The target is a restriction endonuclease from Bacteroidota, possibly a single domain of the full enzyme.

Target sequence: MFTVKVEKRIIRHCKTVLETHNFGNRFTANGTKDQQLTGIIGQSVVMSFFDLGLMDGLGGCDLGVDLIVNNKTIDVKTMGRTTDVKKSYTNNFIKLQDYFKTDIYIFCSYHKNKEELTVCGWIDKDTFITKRRYFPKGTIRTRTNQTTFTTFTDLFEIDNCHLNTVSNVLDLKKKLNHPLNFNKS

The binder is a 69-residue miniprotein, which starts as: DDDDDEGDDTDIFFILARLASGSPNSDELFAPFDDLSPDDFLEALIFFGVPPDARPKIMERYRRWKASQ

This is the structural model for those sequences.
């Protein structure tokens, strides 16, 4: 996995996109609003790796498709973090999104304080289905720091150690464009 | 770790934004929520901050759509 600094102009752009689609003040939405911003940042940065510009929120959203590479649909999922990413870290995936037709997931972590995006790795959907763990709505989960939360919806989880690793932007682009990377998906 | 565990919900947010705009040809956007009860779908509308004034009409459309499936 590798980390890039997110430019402040990209962060400002993504805040503008979020404000354009904002429903107004949401009482519990500070966490959700931060997660939406984090998701928009992750998508925009990964799109920029492929010279696709930034996420603008204005086009018809193809659900579960952030970009297309080598005829494969790719969705970017980004977790907000306040710590540096480890291979033991878990990515959450809201089960409702499993409905979408996606060939490949790219999992990222965004360090809110450092304004850094870590590309943790990628995985094809068939392998994601075999490696993910399932937690139905209402499951009490214990974090590594011994705090707890209750799942508000059905969740999948996948650890970073189960992802196909990438060392830099060029390696990511090469692996997703390489025909042999898709012979099992 | 001290990370948020809610996950990336950006796609769900933009679906609900389109439903809240009142687009007349948006009923296919309910499909991801088919496995939810009406009460659970209302909880999602509240959680994602859909305006209270928009919720009753969205819920009426959702119930009609779900009954037709």
């Amino acid at each position: 996995m590798f980390t890039v600094k997110v430019e402040k102009r990209i962060i400002r752009h993504c805040k503008t996109v979020l404000e354009t689609h904002n429903f107004g003040n949401r009482f519990t939405a500070n966490g959700t609003k931060d997660q939406q911003l984090t998701g928009i940042i992750g998508q925009s940065v990964v799109m920029s790796f492929f010279d696709l510009g930034l996420m603008d929120g204005l086009g018809g959203c193809d659900l579960g498709v952030d970009l297309i590479v080598n005829n494969k649909t790719i969705d970017v999922k980004t977790m907000g973090r306040t710590t540096d990413v480890k291979k033991s870290y878990t990515n959450n995936f809201i089960k409702l999104q499993d409905y979408f037709k996606t060939d490949i997931y790219i999992f990222c972590s965004y360090h809110k304080n450092k304004e850094e995006l870590t590309v943790c790795g990628w995985i094809d959907k068939d392998t994601f289905i075999t490696k993910r763990r399932y937690f139905p709505k209402g499951t009490i989960r214990t974090r590594t720091n011994q705090t707890t939360f209750t799942t508000f919806t059905d969740l999948f989880e996948i650890d970073n150690c189960h992802l196909n690793t990438v060392s830099n932007v060029l390696d990511l682009k090469k692996k997703l464009n390489h025909p042999l990377n898709f012979n099992k998906s | 770790d001290d990370d948020d565990d809610e996950g990336d919900d950006t796609d769900i947010f933009f679906i609900l934004a389109r439903l809240a705009s009142g687009s007349p040809n948006s009923d296919e956007l309910f499909a991801p929520f088919d496995d939810l009860s009406p009460d659970d779908f209302l909880e999602a509308l509240i959680f994602f901050g859909v305006p209270p004034d928009a919720r009753p009409k969205i819920m009426e459309r959702y119930r009609r759509w779900k009954a037709s499936q």

The site spans helices, strands and loops of the target, mixing hydrophobic side chains such as Phe23, Leu96 and Phe100 with polar and charged ones. The binder meets it with an acidic N-terminal loop, its first helix, and parts of two further helices and their adjoining loops. All structures and effects on binding described here come from computed models of the complex, not from measurements.

## Positions 15 and 29

The first mutant is I15V/L29F. Binder Ile15 packs against target Leu63 and Phe100, and binder Leu29 also rests on Leu63. The predicted effect is neutral, and neither substitution is kept. Val15 reaches only Phe100, while Phe29 still covers Leu63. Both positions stay hydrophobic, which may explain the tolerance.

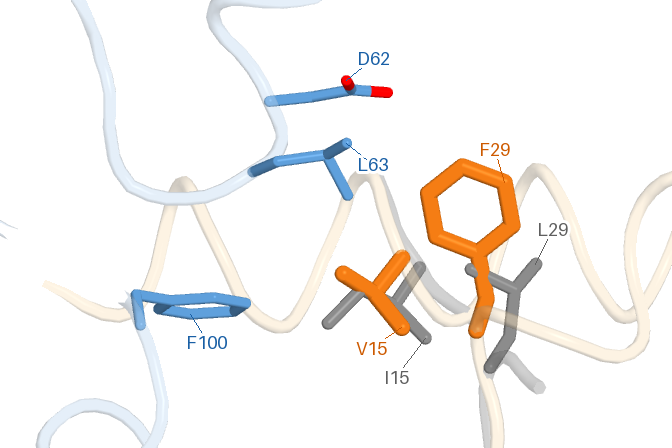
I15V/L29F beside target Asp62, Leu63 and Phe100, with old side chains in gray, new ones in orange and target residues in blue. Here and below, any dashes link polar atoms that lie close in one sampled model; a bond that most other predictions lack is treated as absent in the text.

## Position 11

D11K reverses a charge in the first helix. Binder Asp11 forms a salt bridge with target Lys77 and touches Phe100, but lies close to the like charges of Asp66 and Asp75. The mutant outperforms the starting design in silico and becomes the best design so far. Lys11 pairs with both aspartates and still touches Phe100. Turning repulsion into attraction probably more than repays the lost bridge.

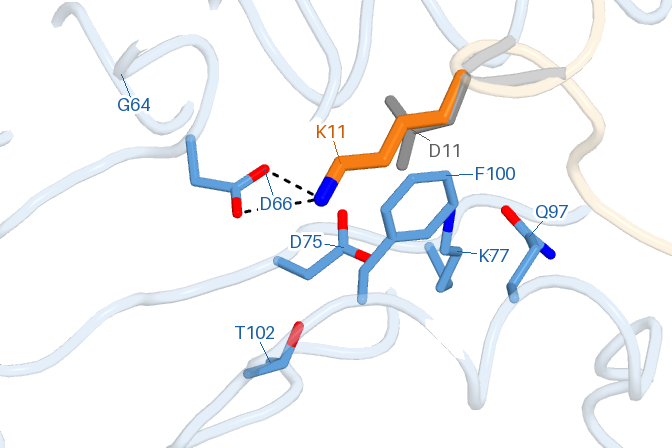
D11K with target Asp66, Asp75, Lys77 and Phe100.

## Position 14

F14Y adds a hydroxyl to binder Phe14, whose ring sits among target Val17, His21, Ile40, Met55 and Gly57. The predicted effect is negative, so phenylalanine stays. Tyr14 leaves those partners and packs on Cys61 instead. A hydroxyl is costly to bury without a hydrogen-bond partner, and this largely nonpolar pocket may offer none.

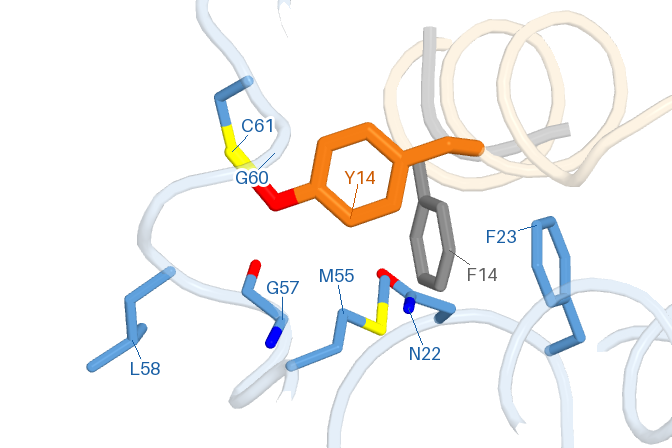
F14Y near target Phe23, Met55, Gly57 and Cys61.

## Position 2

In D2P, proline replaces binder Asp2, which hydrogen-bonds to target Thr82. This mutant outperforms the best design so far in silico and takes its place. Pro2 only grazes the target, but its neighbors gain: binder Asp1 makes a backbone hydrogen bond with target Thr144, and binder Asp3 now bonds to and packs on Thr82. Proline restricts the backbone and may hold the loop in a shape that suits these contacts.

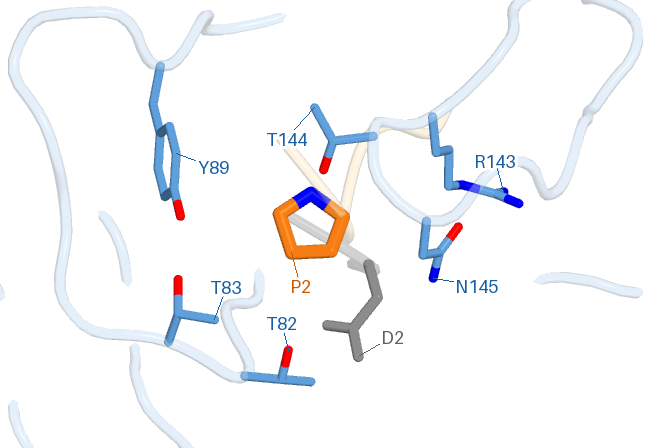
D2P with target Thr82, Tyr89, Thr144 and Asn145.

## Positions 31 and 40

A31M/D40N alters binder Ala31, which packs on target Tyr99, and binder Asp40, which forms a salt bridge with target Lys137. In silico the pair underperforms by a wide margin and is discarded. Neither new residue holds a steady contact, and binder Glu6 loses contacts with target Ile94, Phe152 and Leu155. Methionine may be too large for the spot, and asparagine lacks the charge for a salt bridge, but their shares cannot be separated.

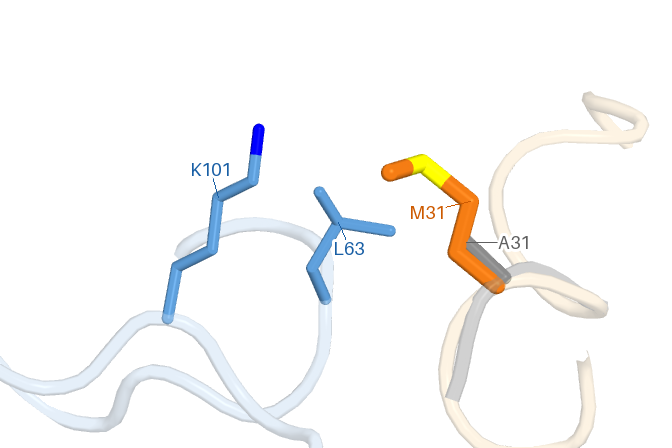
A31M near target Leu63 and Lys101, with the old binder laid onto the new pose.

## Position 51

P51R replaces binder Pro51, a loop residue lying against target Phe23. The predicted outcome is essentially unchanged, and proline is retained. Arg51 just brushes Phe23, which suggests that the proline's packing contributes little.

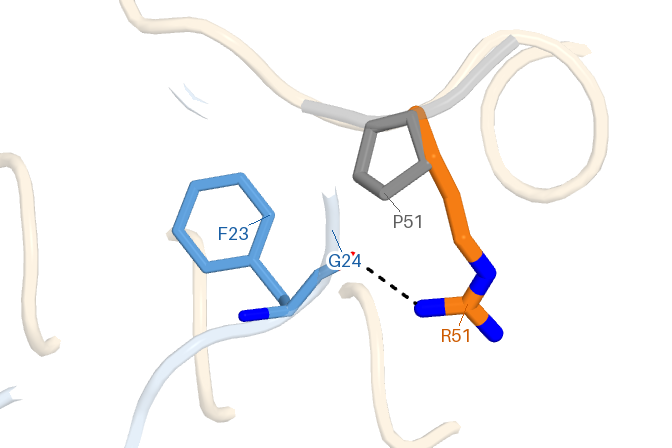
P51R beside target Phe23 and Gly24.

## Position 18

R18K shortens binder Arg18, which hydrogen-bonds to the backbone of target Gly59. The mutant performs on a par with the best design so far in silico and is not adopted. Lys18 loses the bond and makes only glancing contact with Gly59 and Leu63, so that bond appears dispensable.

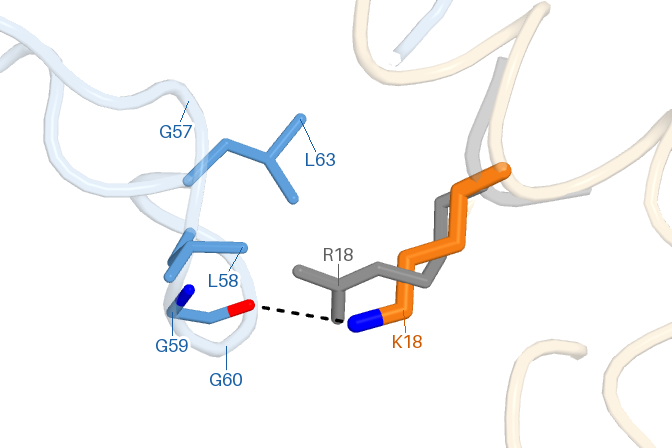
R18K with target Gly59, Gly60 and Leu63.

## Positions 1 and 33

D1N/F33V changes two distant sites. Binder Asp1 forms a salt bridge with target Arg81, packs on Tyr89 and hydrogen-bonds to Thr90 and Thr144, while binder Phe33 packs on target Leu96. The predicted effect is strongly negative, and both are rejected. The model cannot place this binder with confidence, so there are no new contacts to interpret. The lost charge, the smaller hydrophobic side chain, or both could be responsible.

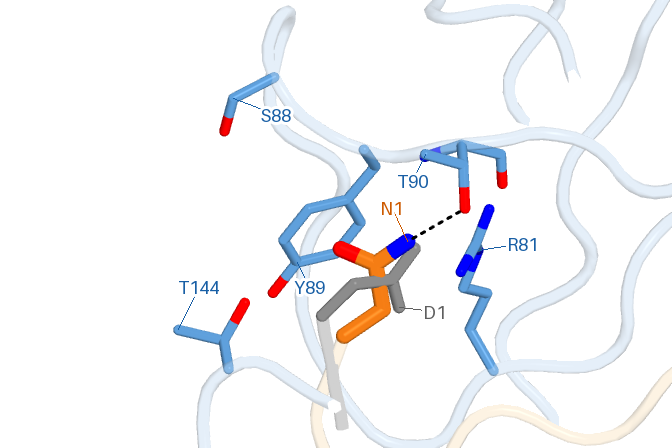
D1N near target Arg81, Tyr89, Thr90 and Thr144.

## Position 4

D4P puts proline in place of binder Asp4, which hydrogen-bonds to target Asn92, pairs with Arg141, packs on Phe149 and bonds through its backbone to Arg143. Little changes in silico, and aspartate remains. Pro4 keeps the backbone bond and packs on Thr90 and Arg143. The new packing may offset the lost polar contacts, or the backbone may matter more here than the side chain.

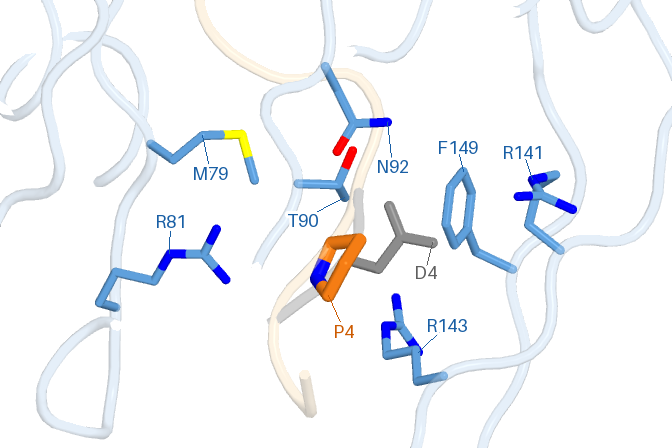
D4P among target Thr90, Asn92, Arg141, Arg143 and Phe149.

## Position 15

I15M tests a longer, more flexible side chain where binder Ile15 meets target Leu63 and Phe100. The mutant underperforms in silico and is set aside. Met15 touches the same residues, but binder Asp8 loses its salt bridge to target Lys77, and binder Phe14 loses contact with Leu63. Since valine was tolerated alongside L29F, a compact, branched side chain may fit best.

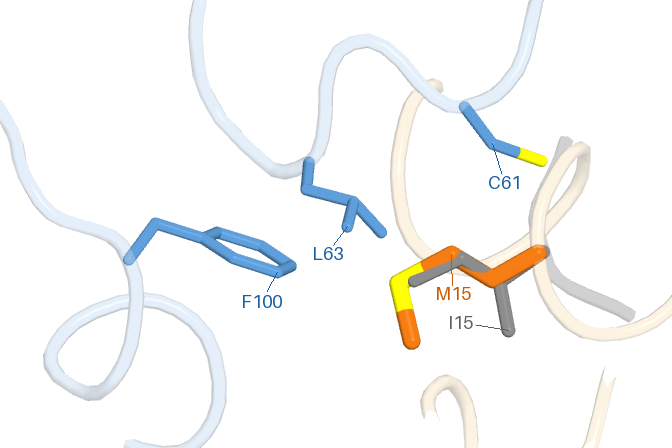
I15M with target Cys61, Leu63 and Phe100.

## Position 16

L16Y introduces an aromatic ring at binder Leu16, which makes only faint contact with target Phe23. The predicted effect is sharply negative, so leucine is kept. No reliable bound arrangement emerges, and so slight a contact does not explain the loss. Leu16 may support the binder's own fold in a way that the bulkier, more polar tyrosine cannot.

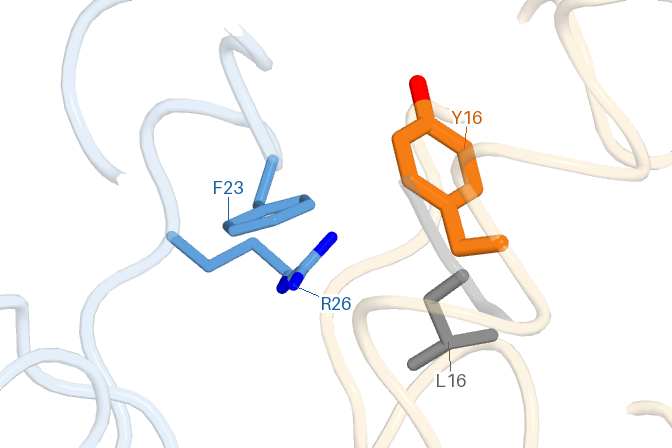
L16Y near target Phe23 and Arg26.

## Positions 11 and 51

In K11H/P51W, histidine replaces binder Lys11, which pairs with target Asp66 and Asp75 and packs on Val65 and Phe100. Tryptophan replaces binder Pro51 next to target Phe23. The mutant underperforms badly in silico and goes no further.

His11 makes hydrogen bonds to the aspartates in place of salt bridges, and Trp51 spreads over target Asn22, Phe23 and Gly24. The binder's N-terminal contacts also rearrange. Histidine is mostly uncharged at neutral pH, so a loss here would fit the gain from D11K, although tryptophan may share the blame.

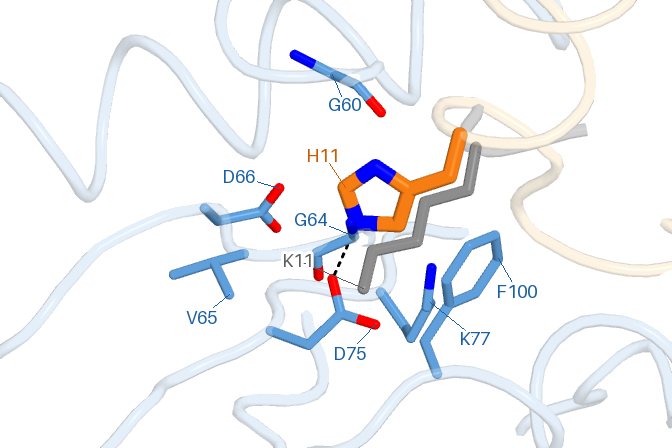
K11H with target Asp66, Asp75, Lys77 and Phe100.

## Position 5

D5F places a large nonpolar side chain at binder Asp5, whose backbone hydrogen-bonds to target Asn92. A large negative effect is predicted, and the substitution is dropped. Phe5 keeps the backbone bond but finds no steady packing partner. Next door, binder Glu6 comes to rest on target Phe152 but loses its hydrogen bond to that residue's backbone and its packing on Ile94 and Leu155. The ring probably disturbs the seating of the loop.

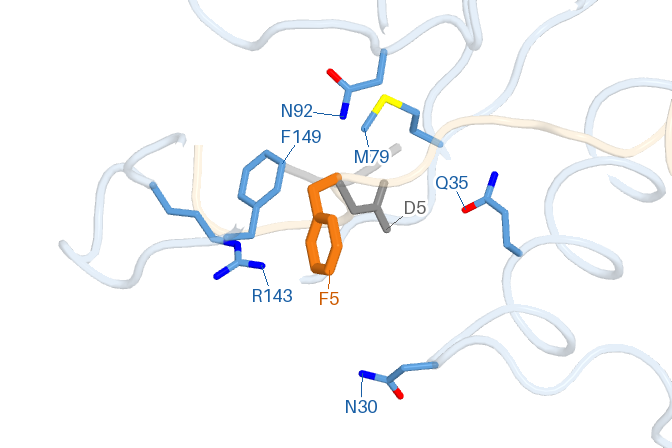
D5F near target Gln35, Met79, Asn92 and Phe149.

## Positions 12 and 17

I12L/A17V makes two modest changes in the first helix. Binder Ile12 packs on target Ile94, Leu96 and Gln97, and binder Ala17 on target Phe23. The predicted effect is positive, and both substitutions enter the best design so far. Leu12 keeps the old partners and adds Phe100, while Val17 extends to His21 and Asn22. Binder Asp9 also gains a hydrogen bond to target Gln36. Fuller packing is the likely reason, though neither substitution is tested alone.

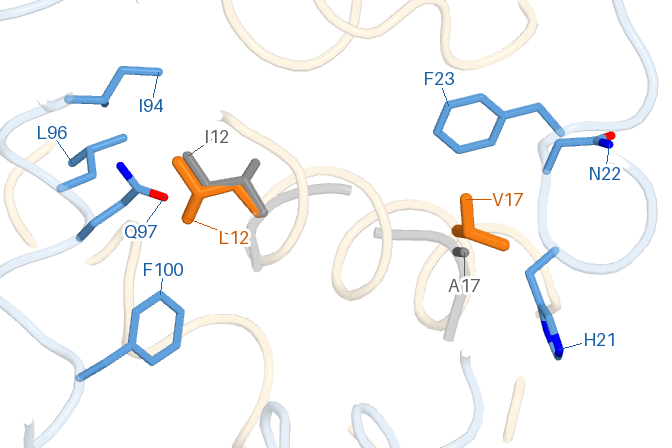
I12L/A17V with target His21, Asn22, Phe23, Ile94, Leu96, Gln97 and Phe100.

## Positions 6 and 12

E6F/L12M changes binder Glu6, which lies against target Ile94, Phe149, Phe152 and Leu155 and hydrogen-bonds to the Phe152 backbone. It also changes binder Leu12, packed on target Ile94, Leu96, Gln97 and Phe100. This mutant underperforms severely in silico and is rejected.

Phe6 adds packing on target Ala29 and Thr151 but cannot make the hydrogen bond, and Met12 lets go of Ile94. Binder Asp1 also loses its links to target Arg81 and Thr144. Either substitution might shift the loop, and the extra hydrophobic contact apparently does not compensate.

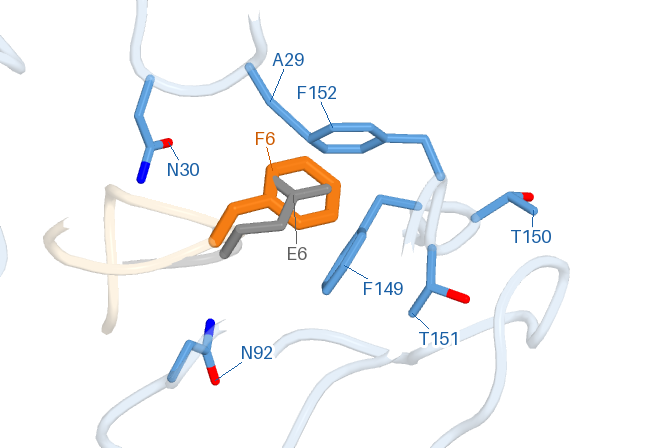
E6F among target Ala29, Phe149, Thr151 and Phe152.

## What the target wants

The best design overall carries D2P/D11K/I12L/A17V. It far outperforms the starting design in silico, and its interface is modelled with confidence.

Final sequence: DPDDDEGDDTKLFFILVRLASGSPNSDELFAPFDDLSPDDFLEALIFFGVPPDARPKIMERYRRWKASQ

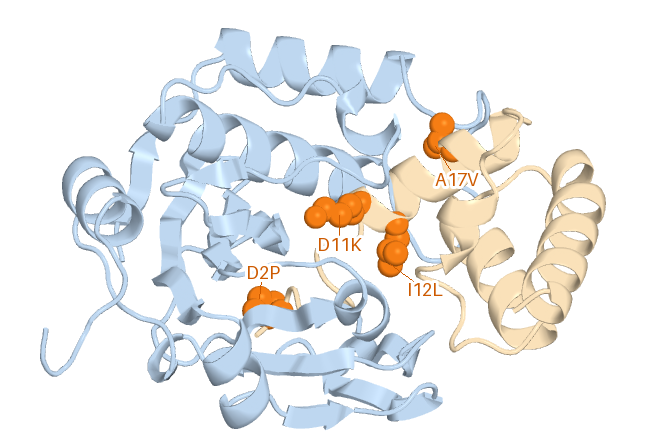
The final complex, with the target in pale blue, the binder in pale orange and side chains that differ from the start as orange spheres.

The predictions favor a first helix that combines a well-placed charge with closely fitted hydrophobic side chains. Binder position 11 is best positive, facing target Asp66 and Asp75. Position 14 suits phenylalanine against target His21, Ile40 and Met55, with binder Phe13 packing nearby on target Phe23. Leucine at 12 and valine at 17 are favored as a pair, along with a branched side chain at 15 and leucine at 16.

In the binder's N-terminal loop, the models favor proline at position 2 among acidic neighbors. Asp1 pairs with target Arg81, and Glu6 bonds to the backbone of target Phe152. These are worth preserving, as are binder Ala31, Phe33 and Asp40, although all five were changed only in double mutants. Positions 4, 18 and 51 appear more forgiving.

The predictions argue against a negative charge at binder position 11, tyrosine at 14 or 16, methionine at 15 and phenylalanine at 5. Extra bulk calls for caution even where it adds local contacts, because such mutants can also unsettle the N-terminal loop.